Q: The target is large ribosomal subunit protein bL17 from Coprothermobacter: MKHRVDGRKLGRKTEARIALLRTLSKQLVIHGEVETTLPKAKELKRFADKLVTHAKSKELHDIRLVEKHLGDRELVKKLTDEIAPRFAEVNGGYTTVLKTGFRKGDGAPTAIVRWSK

The starting binder is this nanobody: QVQLQESGGGLVQAGGSLRLSCAASGSTFSIRLIGWYRQAPGKEREFVAGIIGLRYTKYADSVKGRFTISRDNAKNTVYLQMNSLKPEDTAVYYCAVQRIEDGEWVTYGEGDFDYWGQGTQVTVSS

A model of the two together, with the target as the first chain:
């Protein structure tokens, strides 16, 4: 059963969500942390942990998946050469979500996502 | 084991400035929150400023606009720039670290920091 929202194609919301996760992932690679709402932080955690899993393997097809999402060879190099090696001895748990408070307007819970190491 | 070394305290006239440093050493990899607390004679220890990661900061109302916390990750050092000092800022200043687990709330309350420094005296004369 196909899910429709506003009569738009289902892929528009999915594409927007992926684009947001890519943007947040770039910020995470660049700065080592990013602040967002708690639901988005949890989504980013899953997305970014997968990126690290691919970066740890260093096989060509995995690096191409990382390139697909980061879109910048310098960011891919940073993830594969600087960040992922910190996690060589562990499987999973590469990011940490810390709950920081509530947004003033609507009270939405906020969090930061950072590398665990 | 985490070791914290405060420095930069001293005597200063009202309106002056000091910069405190907190250098962390040992097993510092999992430190996520570094805070400054102070204790004046006869008073309870109170929160001054805290930093999560590189740039997420919080300040006690009494120091907002006058104090700035910052962090140099390469040196595992946190700084507290104290400007426009007042006699009521006179206290022993302690740095402290909290190891916050994934999915937990960040707190700036006095009681839950895992490790504390020995403190540095700041005295602001009239």

Where do they meet?

A: Mainly on the target's strands, at Glu33, Glu35, Thr95 through Phe102, Ile112 and Arg114, with His31 and Lys45 contributing from helices. Numbering is sequential along each chain, not by an antibody scheme. All structures here are computed, and outcomes come from interface scoring rather than experiment.

Q: What does the first trial, D102F in the binder's CDR3, do?

A: It is computed to be unfavorable. Asp102 forms a salt bridge with target Lys45, rests against Thr96 and hydrogen-bonds to the Val97 backbone. Phenylalanine can supply neither polar interaction, which may be why the variant has no reliable placement.

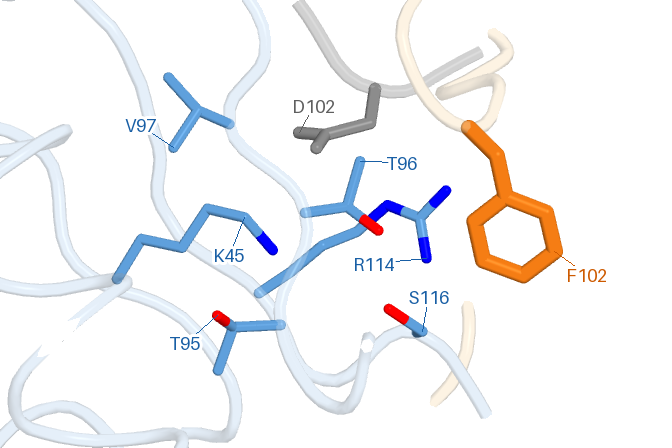
D102F is shown near target Lys45, Thr96 and Val97, with the old side chain gray, the new one orange and target residues blue. Dashes in these pictures mark polar contacts in a single prediction; the discussion ignores those that don't recur across predictions.

Q: How about F29S in CDR1?

A: It is inferior to the start by the score. Phe29 lies against target Lys117, a contact that little serine might not maintain, though the variant's position is uncertain.

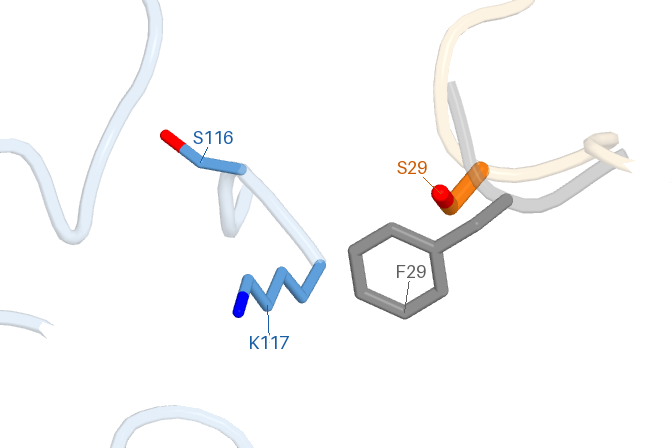
F29S is overlaid on the earlier pose, beside target Ser116 and Lys117.

Q: And V106T in CDR3?

A: This swap is computed to be unfavorable. Val106 shares a backbone hydrogen bond with target Lys99. Threonine could in principle keep it, and without a dependable model of the variant, the contacts leave the loss unexplained.

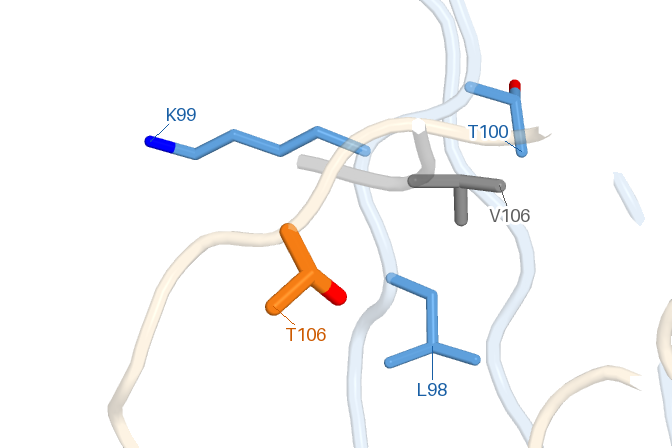
V106T is overlaid on the earlier pose, near target Leu98, Lys99 and Thr100.

Q: What happens with F29Y?

A: By the score it is inferior, so the start remains the best design so far. Tyrosine adds only a hydroxyl to the ring that meets target Lys117, but its own contacts cannot be assigned. Keeping an aromatic ring is apparently not enough.

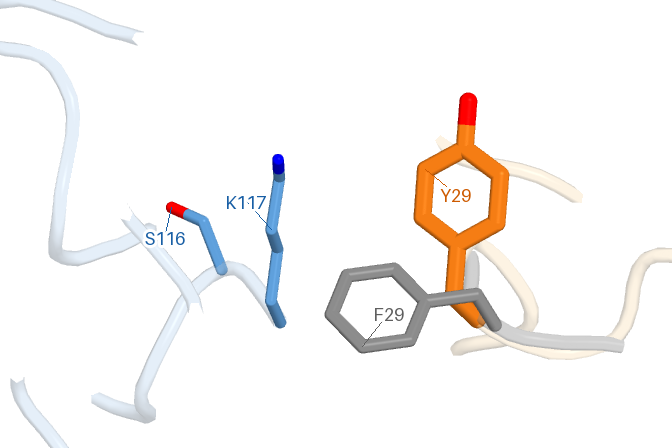
F29Y is superimposed on the earlier pose, with target Ser116 and Lys117.

Q: What about R32N+Y56H+I100V, one swap in each CDR?

A: It is far superior by the score and becomes the best design so far. Arg32 hydrogen-bonds to target Thr96 and touches Leu98, but also presses against the positive Arg114. Neutral Asn32 has no steady contact here and may relieve that repulsion.

Tyr56 lies against target Glu33, Glu35 and Ile112, bonding to the Glu35 backbone. His56 stays against Glu35 and Ile112 and hydrogen-bonds to both glutamates, which plausibly suits this acidic patch. Val100, like Ile100, touches target Leu98. No single swap can be credited.

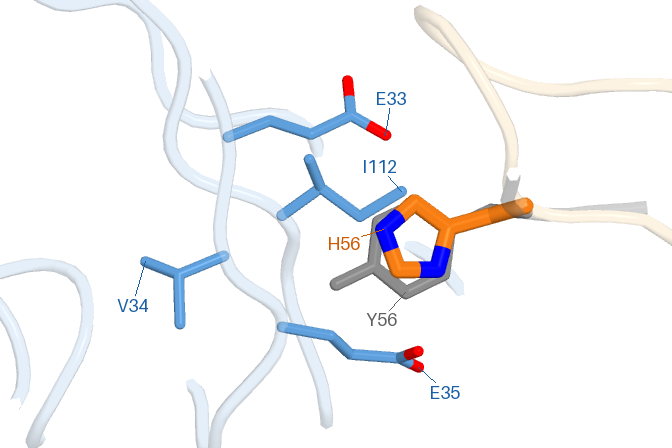
Y56H appears among target Glu33, Glu35 and Ile112.

Q: On that background, how does F29Y+V100R+E104L fare?

A: It is computed to be strongly unfavorable. Phe29 now lacks a steady contact, while Tyr29 reaches target Lys117. Arg100 still touches target Leu98, and Leu104 keeps Glu104's backbone bond to target Lys99. Placing a charge against leucine may be costly, but the effects cannot be separated.

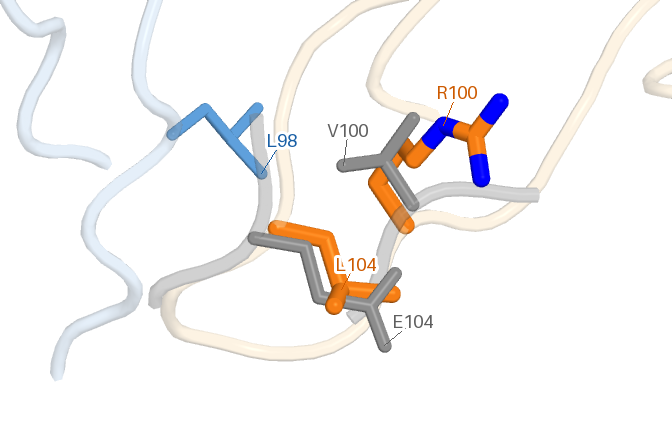
E104L and V100R are shown with target Leu98.

Q: And E104R alone?

A: The score is essentially unchanged, so Glu104 stays. Both residues bond backbone to backbone with target Lys99, which probably explains why reversing the side chain's charge matters little.

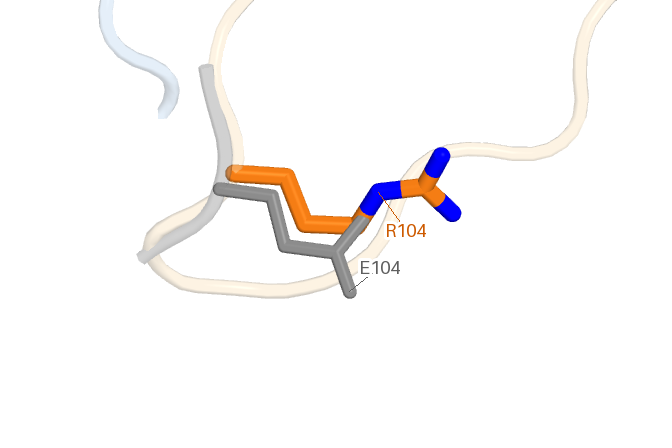
E104R is shown with no target residue near enough to draw.

Q: What does D102W do?

A: It is far inferior by the score. Bulky tryptophan cannot reproduce aspartate's salt bridge to target Lys45 and may fit poorly beside Thr96 and Val97, although no trustworthy arrangement emerges.

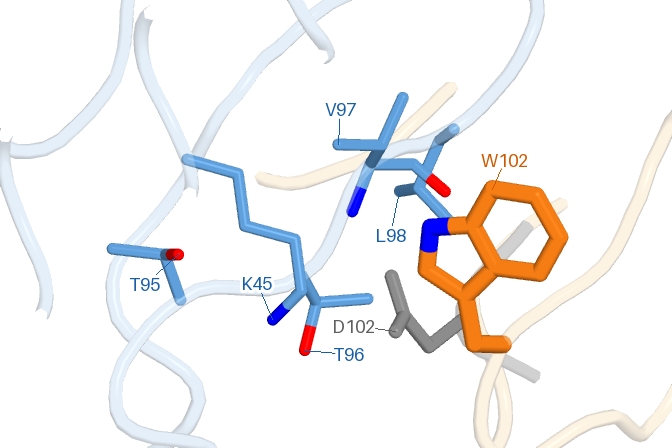
D102W appears beside target Lys45, Thr96 and Val97.

Q: What about its neighbor, G103A?

A: That is computed to be very unfavorable. Alanine retains glycine's backbone hydrogen bonds to target Val97 and Lys99, so the contacts do not explain it. Perhaps the loop needs a conformation that glycine adopts more easily.

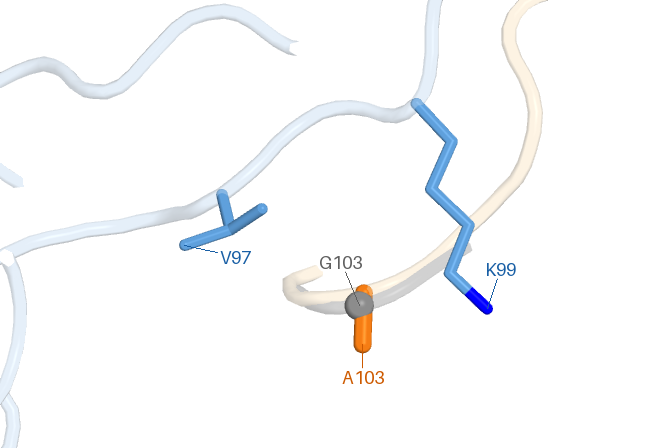
G103A is shown with target Val97 and Lys99.

Q: How does I52K in CDR2 turn out?

A: By the score, it is much inferior. Ile52 nestles against target Leu98 and Ile112. Lysine's placement is unresolved, but burying a charge on that hydrophobic patch would probably be costly.

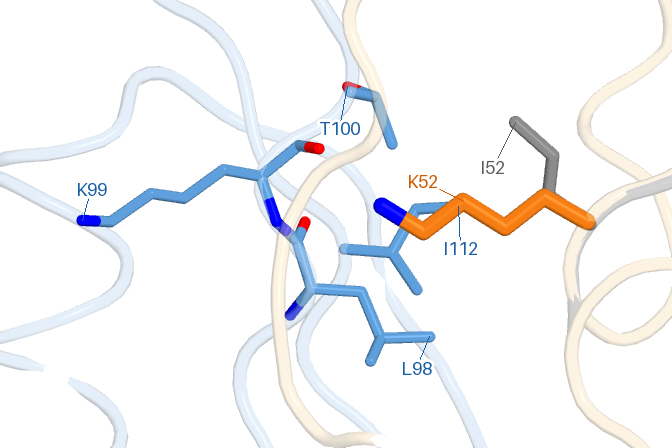
I52K is overlaid on the earlier pose, near target Leu98 and Ile112.

Q: And E101V in CDR3?

A: It is computed to be unfavorable. Either residue only grazes target Val97 and Leu98, while binder Arg55 gains a salt bridge to target Glu33. These contacts do not account for the decline.

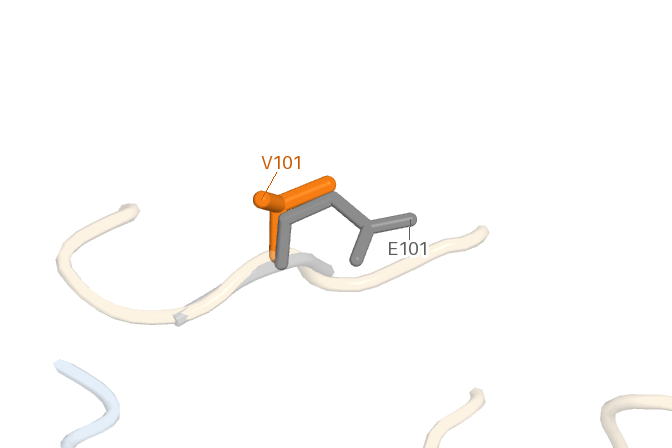
E101V appears without target residues, none being close enough.

Q: What comes of L54N+R55S+V106E?

A: The combination is far inferior by the score. In CDR2, Leu54 and Arg55 both hydrogen-bond through their backbones to target Glu33; the leucine also leans on that residue, and the arginine on target His31. Val106 pairs with target Lys99's backbone. The replacements cannot be placed reliably; lost CDR2 packing or the new charge in CDR3 could each contribute.

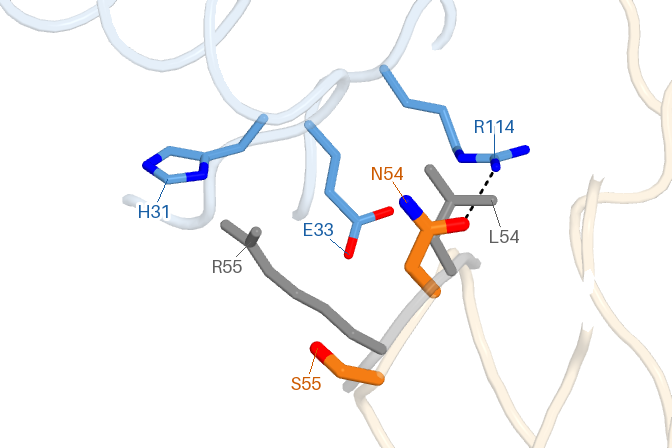
L54N and R55S are shown near target His31, Glu33 and Arg114.

Q: What about N32R+H56Y+W105E?

A: It is computed to be highly unfavorable. Two swaps restore starting residues, removing the histidine that bonds to target Glu33 and Glu35 and possibly reviving repulsion with Arg114. The third removes CDR3's Trp105, whose broad ring covers target Lys99, Gly101 and Phe102. Glutamate seems a poor substitute, but the new contacts are unknown and no swap is isolated.

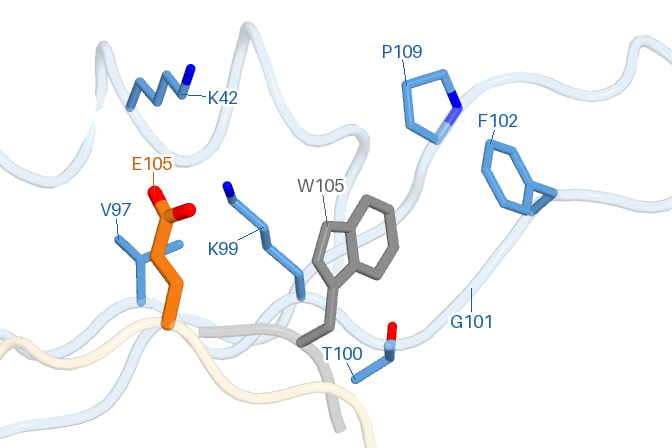
W105E is superimposed on the earlier pose, near target Lys99, Gly101 and Phe102.

Q: How does D102I compare?

A: It is greatly inferior by the score. The model settles on no clear arrangement. Like phenylalanine and tryptophan, isoleucine lacks the carboxylate for target Lys45 and the Val97 backbone, suggesting that the problem goes beyond aromatic bulk.

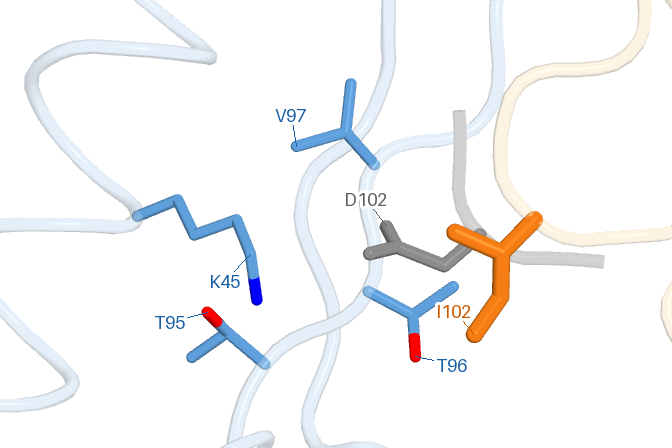
D102I appears with target Lys45, Thr96 and Val97.

Q: And H56Y+D102G+W105Y?

A: This set is computed to be strongly unfavorable. It replaces the histidine at target Glu33 and Glu35, removes the charge facing Lys45, and shrinks the ring against Phe102. The resulting geometry is uncertain. Losing binder Asp102 is a plausible cause given the single swaps, though the others may contribute.

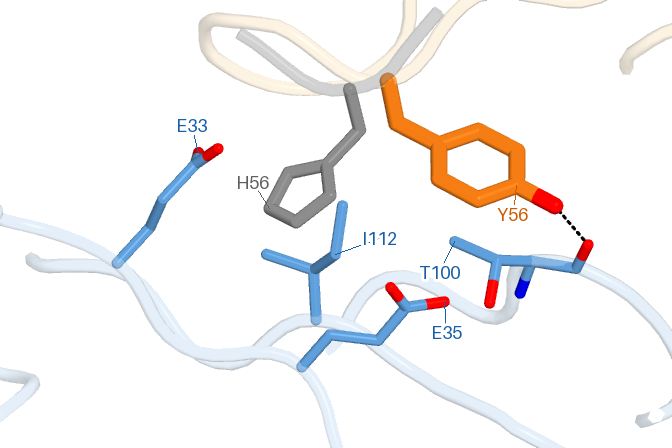
H56Y is shown near target Glu33, Glu35 and Ile112.

Q: What does T107G in CDR3 do?

A: It is superior by the score and is carried forward. Neither threonine nor glycine contacts the target steadily here. Added backbone freedom might help the neighboring binder residues settle, but the contacts offer no direct explanation.

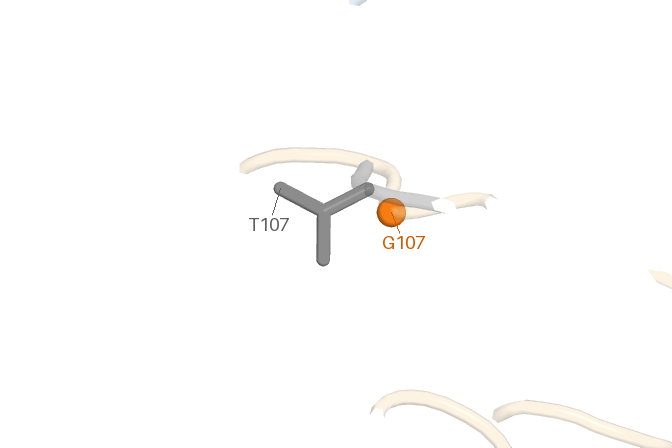
T107G is shown with no target residue within drawing range.

Q: And I34Y in CDR1?

A: Compared with the design carrying Gly107, it is computed to be favorable, and it is kept. Neither side chain has a persistent target contact, so the benefit may be indirect, perhaps through support of the binding loops.

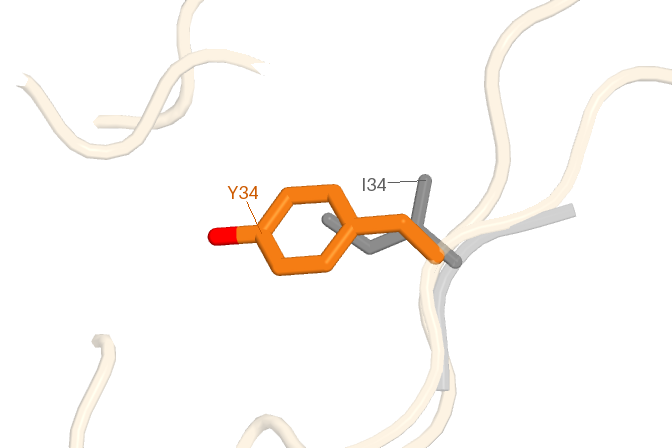
I34Y appears with no target residue close enough to include.

Q: Which design is best overall?

A: The one carrying R32N+I34Y+Y56H+I100V+T107G, which is far superior to the start by the score and has an interface predicted with moderate confidence: QVQLQESGGGLVQAGGSLRLSCAASGSTFSINLYGWYRQAPGKEREFVAGIIGLRHTKYADSVKGRFTISRDNAKNTVYLQMNSLKPEDTAVYYCAVQRVEDGEWVGYGEGDFDYWGQGTQVTVSS

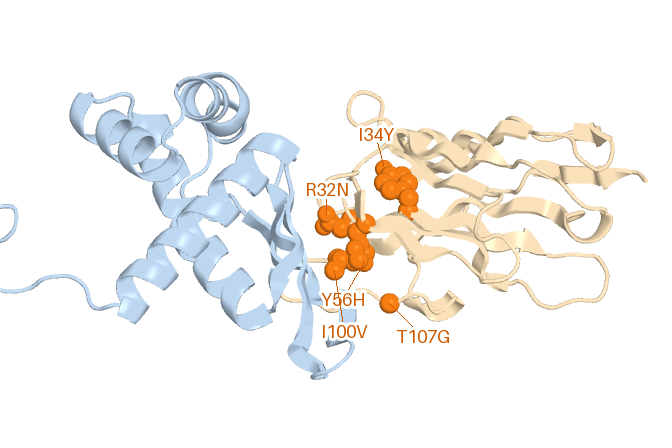
The whole final complex shows the target in pale blue, the binder in pale orange and side chains differing from the start as orange spheres.

Q: What does this target want from a binder?

A: The predictions favor a CDR3 that pairs with the target strand at Val97 and Lys99, using the backbones of binder Gly103, Glu104 and Val106. Position 103 prefers glycine to alanine and 106 prefers valine to threonine, while 104 tolerates charge reversal. Binder Asp102 supplies a negative charge for target Lys45. Hydrophobic binder residues Ile52 and Val100 cover target Ile112 and Leu98, and Trp105 lays a large ring against target Lys99, Gly101 and Phe102.

In CDR2, Leu54 and Arg55 offer backbone bonds to target Glu33, with the arginine also bonding to His31. Binder Asn32 and His56 are favored as part of a group with Val100. In the final model, Asn32 touches target Leu98 and hydrogen-bonds to Arg114, while His56 retains only its contact with target Ile112. Binder Tyr34 and Gly107 appear to help indirectly.

The predictions argue against hydrophobic replacements for binder Asp102, lysine at 52, serine or tyrosine at 29, and valine at 101. More tentatively, they favor limiting positive charge near target Arg114, although the binder's framework Arg71 sits close to it in the final model.